# A nanobody against a winged helix DNA-binding protein

The target is a winged helix DNA-binding domain-containing protein from Candidatus Aenigmatarchaeota archaeon.

Target sequence: MEAWPGFDRVVHEPVKFLILESLYTQEMSFSNLLHSLQKSMKNLSSGNLAGHLRYLERAGYINSRRWFEGRKPSVRYTISELGKRKFEEYVSGRSLDLKNRFA

Starting nanobody, numbered sequentially along the chain: DVQLVESGGGLVQPGGSLRLSCAASESIFRIFLFAWYRQGPGEQRELVAVITNKGKTDYADSVKGRFTISRDNAKNMVYLLMSNLRPEDTAVYYCNRGFFLPWGQGTQVTVSS

The predicted pose of the binder on its target:
Amino acid sequence: MEAWPGFDRVVHEPVKFLILESLYTQEMSFSNLLHSLQKSMKNLSSGNLAGHLRYLERAGYINSRRWFEGRKPSVRYTISELGKRKFEEYVSGRSLDLKNRFA
Amino acid sequence: DVQLVESGGGLVQPGGSLRLSCAASESIFRIFLFAWYRQGPGEQRELVAVITNKGKTDYADSVKGRFTISRDNAKNMVYLLMSNLRPEDTAVYYCNRGFFLPWGQGTQVTVSS
């Protein structure tokens, strides 16, 4: 059974969970995210990561800021207030469920 | 990359005490609940103690009054103080927080005369 208070289908997806966890306290570049997540998910491609980031941005869970350093495009991702709240509720709700297993 | 490393196990006589440590490399340690589990010889892994992100605790009936779970958010540490140890407490002890985190190697606690 996977439903609990604060359950969120977006946060429940493993790659999206790890993205939100990584961005929870810090801004990150695409390459830093890719390398960080590949430590846990060795087969994660850049295209797959880009798809997850696009989804999260369109859903309002993360923001990006983009600029050029000379001719080189740069991007940084941050978790939005919505994304942060959804992540916290998901994790906190699961924690209450685990605690009740003693009851 | 998140990793939990258990330590502090050893051989101890019945009635003795040990403090287990769990070092986390996790950057957002403070928002997670952490738990200690144990697995005895030929047994399934069982939940022993839990501590919420706000510091509330709960315990399996078999260890209530003898074990104390605690956390130090500044050091990213979780502890299990085990007192009045019994032979049935012999097990490999693991800490975990769930959410796709693999199990560590654990730390062996052996209680025998």

All structures and changes in binding described here are a computer model's predictions, not measurements.

## Step 1: I28V+I31T

The starting nanobody is the first template. Its CDR1 residues I28 and I31 rest against target Y24 and F87, with I28 also reaching target E21.

The pair is predicted to destabilize the complex greatly, and no reliable binding arrangement emerges. Both replacements are smaller and threonine is polar, so they probably cover this aromatic patch less well.

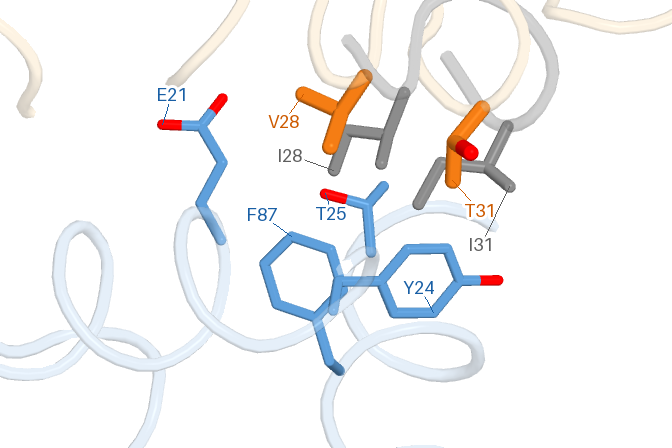
Close-up of I28V+I31T by target E21, Y24, T25 and F87, with old side chains gray, new ones orange and target residues blue. The close-ups each come from a single predicted structure, whose polar contacts are dashed; a bond that most other predictions lack is treated as absent in the text.

## Step 2: D58L+F99L

D58 in CDR2 lies against target F102. F99 in CDR3 contacts target F17, Y90, V91 and R94.

These changes are predicted to be neutral and are not kept. L58 adds contact with target K99, while L99 retains only target F17 and R94. A gain may offset a loss, or neither may matter much.

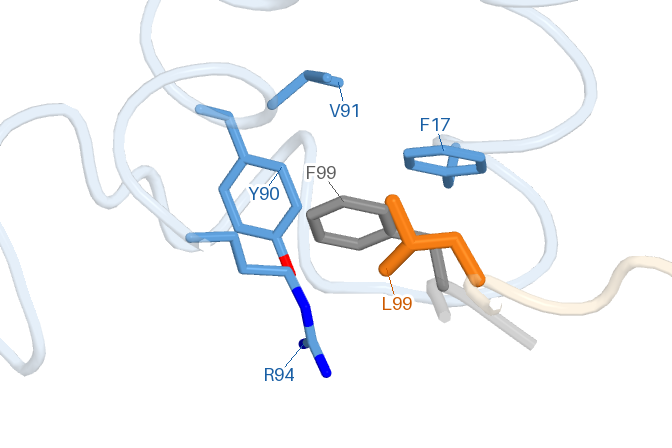
F99L beside target F17, Y90, V91 and R94.

## Step 3: S27H+D58T

S27 in CDR1 only grazes target T25, and D58 meets target F102.

The variant ranks about level with the template, which stays. H27 remains peripheral and T58 still touches target F102, suggesting that this template does not need a charge at binder position 58.

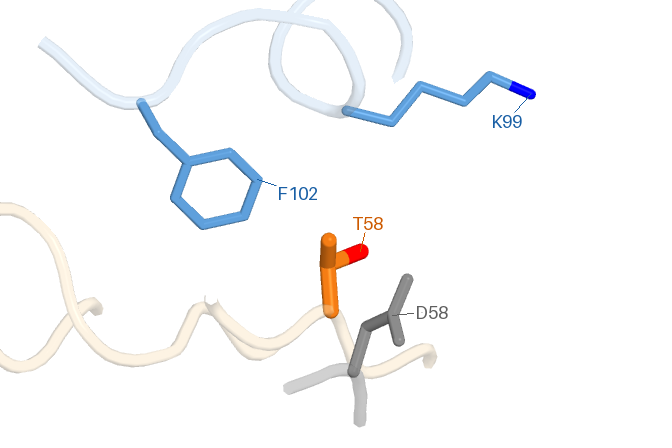
D58T with target K99 and F102.

## Step 4: I28F+I31G

These changes enlarge I28 and remove the side chain of I31, both neighbours of target Y24 and F87.

The result is a much poorer predicted binder, with no dependable placement on the target. Glycine gives up nonpolar surface and may loosen the loop, and a ring at position 28 may fit badly. The effects cannot be separated.

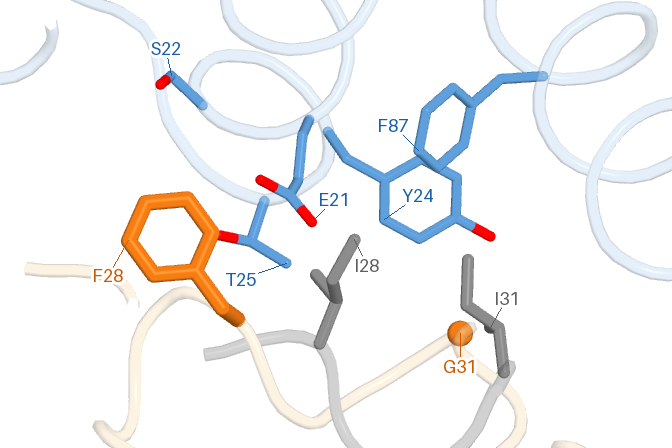
I28F+I31G near target E21, S22, Y24, T25 and F87.

## Step 5: T52D+K56S

T52 and K56, both in CDR2, sit at the fringe of target K99.

This pair is predicted to stabilize the complex and enters the template. D52 forms a salt bridge with target K99, and S56 hydrogen-bonds to it through backbone and side chain. The likely benefit is charge matching: a potentially repulsive lysine leaves and a carboxylate arrives.

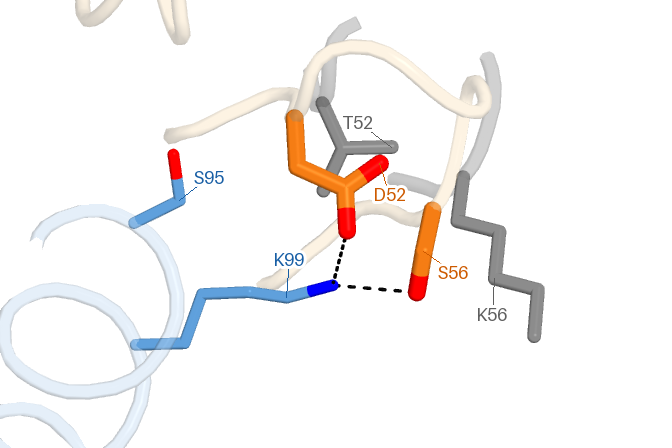
T52D+K56S with target S95 and K99.

## Step 6: I28W+D52N

I28 contacts target E21, Y24, T25 and F87, while D52 pairs with target K99.

A far weaker binder is expected, and the model cannot place it convincingly. Asparagine keeps aspartate's shape but lacks the charge for a salt bridge, and tryptophan may crowd CDR1. Either could be responsible.

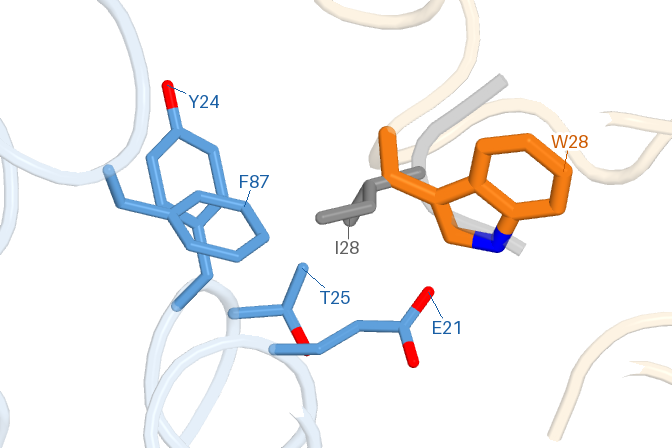
I28W among target E21, Y24, T25 and F87.

## Step 7: F32Y+L101I

F32 in CDR1 lies against target F17, F87 and V91. L101 in CDR3 has no persistent partner.

The variant ranks worse and is set aside. Y32 hydrogen-bonds to target E21 but leaves target F87, and I101 finds no steady contact. Binder D1 and L33 also lose target K39 and L98, respectively. The new bond may not repay the lost packing.

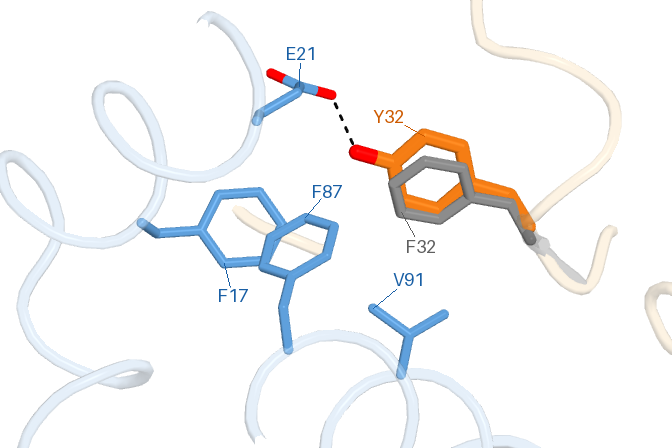
F32Y with target F17, E21, F87 and V91.

## Step 8: R30M+I31W

In CDR1, R30 brushes target Y24, and I31 sits against target Y24 and F87.

The combination is predicted to be deleterious. M30 makes no lasting contact. W31 hydrogen-bonds to target Y24 and lies against it and target E88, but loses target F87. Isoleucine may simply fit the aromatic patch better than a broad indole ring.

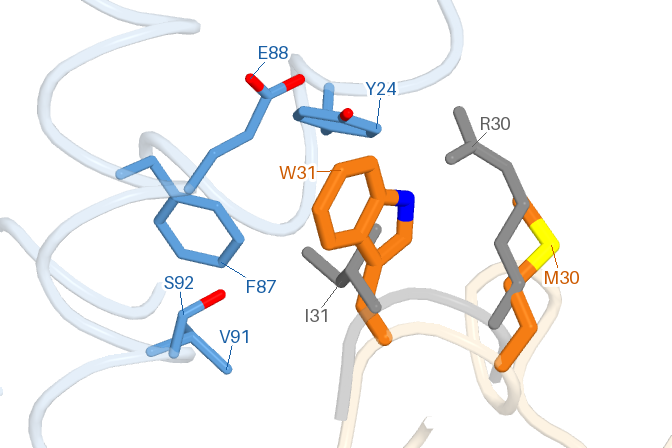
R30M+I31W near target Y24, F87, E88, V91 and S92.

## Step 9: Y59L+F99Y

Y59 in CDR2 is marginally in touch with target F102. F99 contacts target F17, Y90, V91 and R94.

This variant is a poorer predicted binder. L59 stays marginal, and Y99 loses target V91. The hydroxyl may displace the ring without gaining a bond, although Y59L could also contribute.

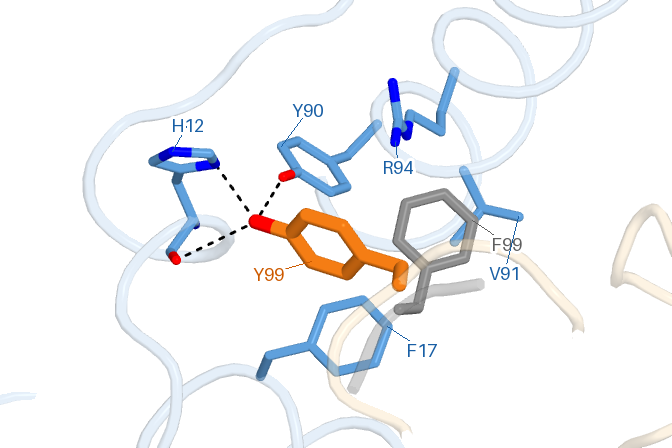
F99Y beside target H12, F17, Y90, V91 and R94.

## Step 10: F29L+F99D

F29 in CDR1 has no regular target contact, whereas F99 lies against target F17, Y90, V91 and R94.

Together the changes are predicted to stabilize the complex greatly, and the variant becomes the template. L29 reaches target Y24, and D99 forms a salt bridge with target R94. At the binder's N-terminus, D1 hydrogen-bonds to target S36 and S40, and Q3 to target S40. Binder D1, I28 and L33 give up target K39, Y24 and L98, respectively.

Such scattered differences suggest that the nanobody settles into a new fit. Pairing with the arginine plausibly helps, but neither change can take the credit alone.

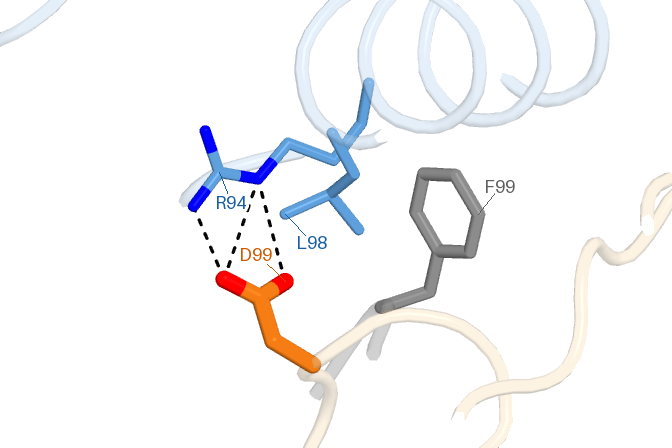
F99D with target R94 and L98, the old binder superposed on the new pose.

## Step 11: I31V+G98D

I31 now contacts target Y24, F87 and V91. G98 in CDR3 skims target L98.

The variant ranks far worse. D98 forms a salt bridge with target R94, but the nanobody shifts, and V31 merely grazes target E21. Binder L29 loses target Y24, and Q3 its bond to target S40. An added ion pair apparently cannot make up for the disturbed fit.

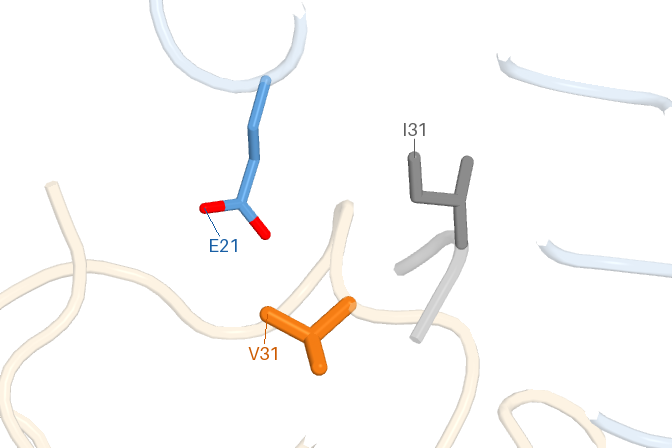
I31V near target E21, the old binder superposed on the new pose.

## Step 12: D58L+Y59F

In this template D58 forms a salt bridge with target K99 as well as touching target F102. Y59 remains at the edge of that ring.

A much weaker binder is expected, with no trustworthy docking arrangement. D58L was tolerated in step 2, but now it removes a salt bridge, which may explain the difference. The loss of Y59's hydroxyl may matter too.

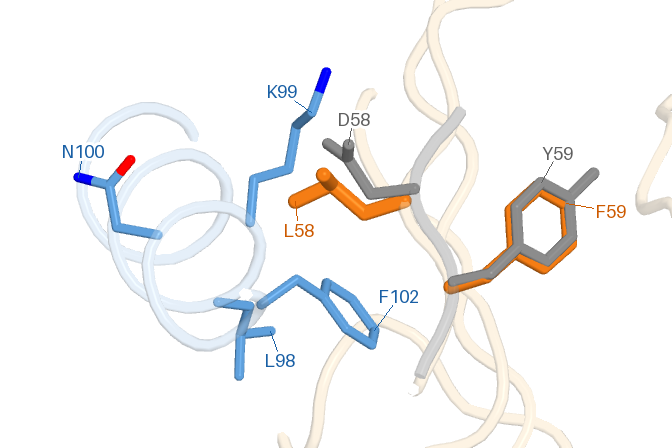
D58L+Y59F near target L98, K99, N100 and F102, the variant superposed on the earlier pose.

## Step 13: L29F+P102T

L29 rests on target Y24, and P102 in CDR3 on target S40.

The pair is predicted to be strongly deleterious. Neither new residue holds a steady contact, the N-terminal hydrogen bonds disappear, and binder E26 comes close to the like-charged target E21. Leucine seems to reach target Y24 where phenylalanine does not, and proline's rigidity may help position the loop.

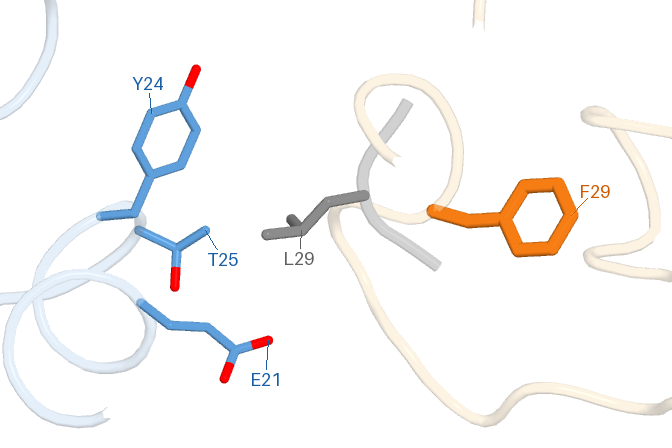
L29F with target E21, Y24 and T25.

## Step 14: G98D+D99I

These changes move the CDR3 carboxylate back one position. G98 lies just within reach of target L98, and D99 pairs with target R94.

The move is predicted to destabilize the complex severely. D98 takes over the salt bridge and I99 hardly meets target R94, while binder L29 loses target Y24 and I31 loses target V91. The position of the charge seems to matter, or the loop may need glycine's flexibility at 98.

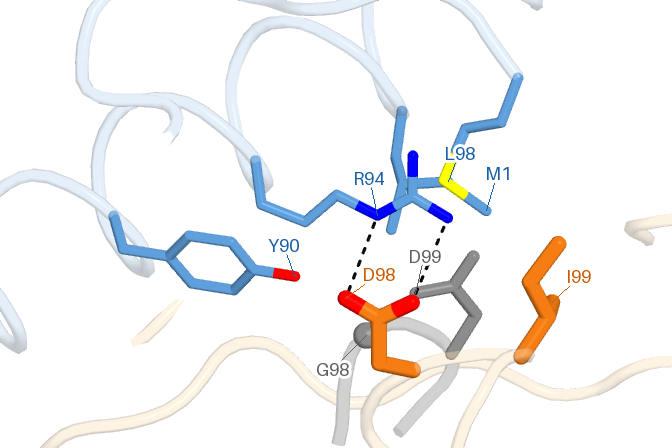
G98D+D99I near target M1, Y90, R94 and L98.

## Step 15: D58K+R97L

D58 forms a salt bridge with target K99 and touches target F102. R97 in CDR3 forms a salt bridge with target E21.

The variant ranks far below the template and has no credible bound arrangement. The probable cause is electrostatic: K58 would face another lysine, and L97 cannot balance a glutamate.

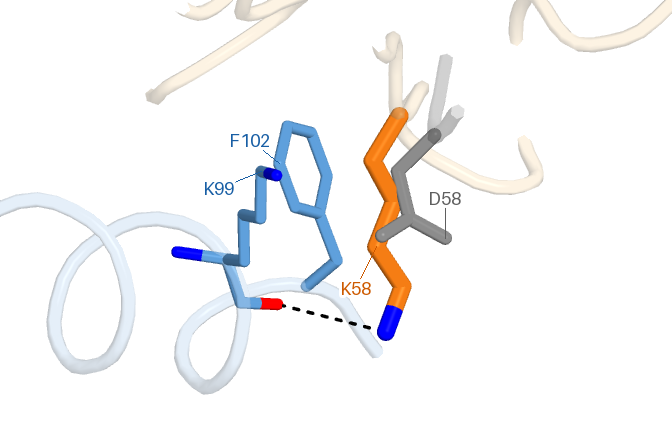
D58K with target K99 and F102.

## Step 16: F32Y+L101I

The changes of step 7 return on a template that now carries F29L+F99D. Here F32 contacts target F17, E21 and V91, and L101 lightly touches target P14 and L18.

This time the result is a better predicted binder, and both changes are kept. Y32 hydrogen-bonds to target E21 and retains target V91, though not F17. I101 settles against target P14 and L18, and binder V2 gains target E21. The altered fit has probably brought position 101 close enough for isoleucine's shape to count.

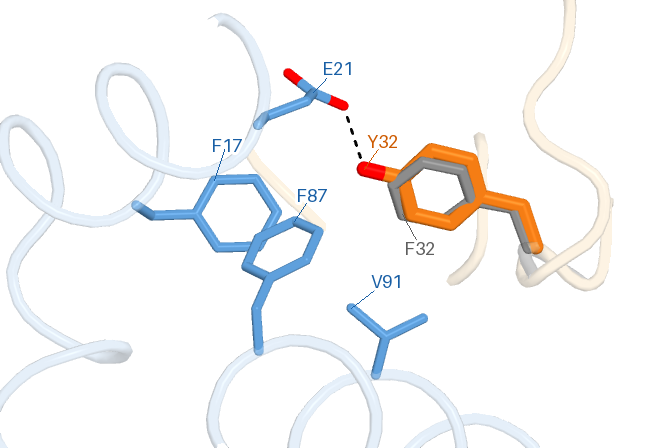
F32Y beside target F17, E21, F87 and V91.

## Step 17: S56K+I101L

Both changes restore starting residues. S56 hydrogen-bonds to target K99, and I101 lies against target P14 and L18.

The double reversion is expected to bind far more weakly, and its position on the target is uncertain. K56 would return a positive charge to the vicinity of target K99, and leucine may fit the nonpolar patch less closely.

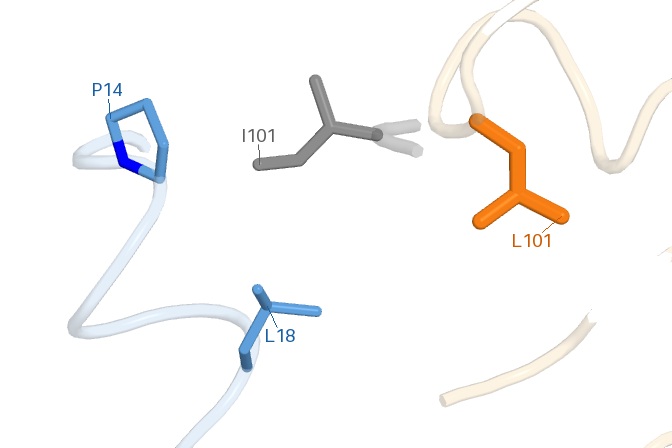
I101L with target P14 and L18.

## Step 18: L29S+I101N

L29 contacts target Y24 and T25, while I101 covers target P14 and L18.

These changes are predicted to be highly deleterious, leaving no well-defined complex. Both put a polar side chain at a largely nonpolar contact, which probably weakens the packing of CDR1 and CDR3.

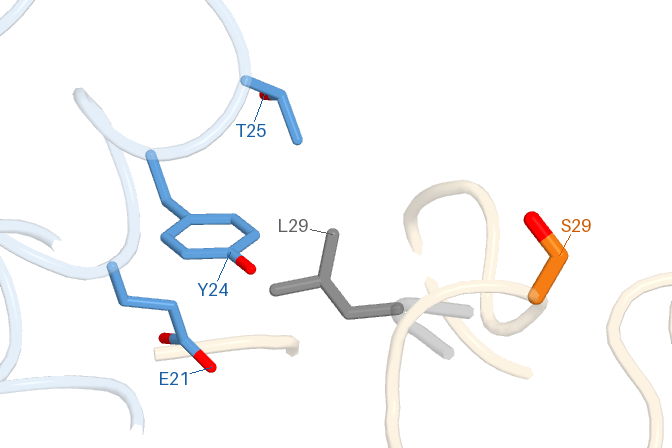
L29S near target E21, Y24 and T25, the variant superposed on the earlier pose.

## The final design

The best design comes from step 16 and carries F29L+F32Y+T52D+K56S+F99D+L101I. It is a far better predicted binder than the starting nanobody, and its interface is modelled with confidence.

Final sequence: DVQLVESGGGLVQPGGSLRLSCAASESILRIYLFAWYRQGPGEQRELVAVIDNKGSTDYADSVKGRFTISRDNAKNMVYLLMSNLRPEDTAVYYCNRGDFIPWGQGTQVTVSS

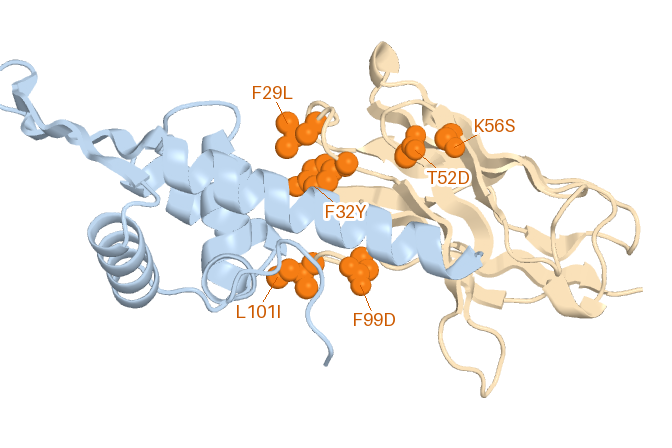
The whole final complex, with the target pale blue, the binder pale orange and side chains that differ from the start as orange spheres.

## What this target wants from a binder

The predictions favor matched charges on a largely helical surface. Target K99 takes aspartates at binder positions 52 and 58 and a small hydrogen-bonding serine at 56. Target R94 pairs with binder D99, and target E21 with binder R97 and the hydroxyl of Y32.

Nonpolar contacts lie between these pairs. Medium-sized aliphatic side chains are favored at binder L29 and I31, around target Y24, F87 and V91, and at I101, against target P14 and L18. Binder F100 covers target F17, Y90, V91 and R94, while L47 and V50 meet target F102. Binder D1, Q3 and P102 hold the edge at target S36 and S40.

The predictions argue against lysine near target K99, removing the salt bridges, polar residues at binder positions 29 and 101, and replacing binder I28, I31 or G98. Because changes came in pairs, these single-position preferences are inferences. They also depend on the template, since the same pair can rank worse in one fit and better in another.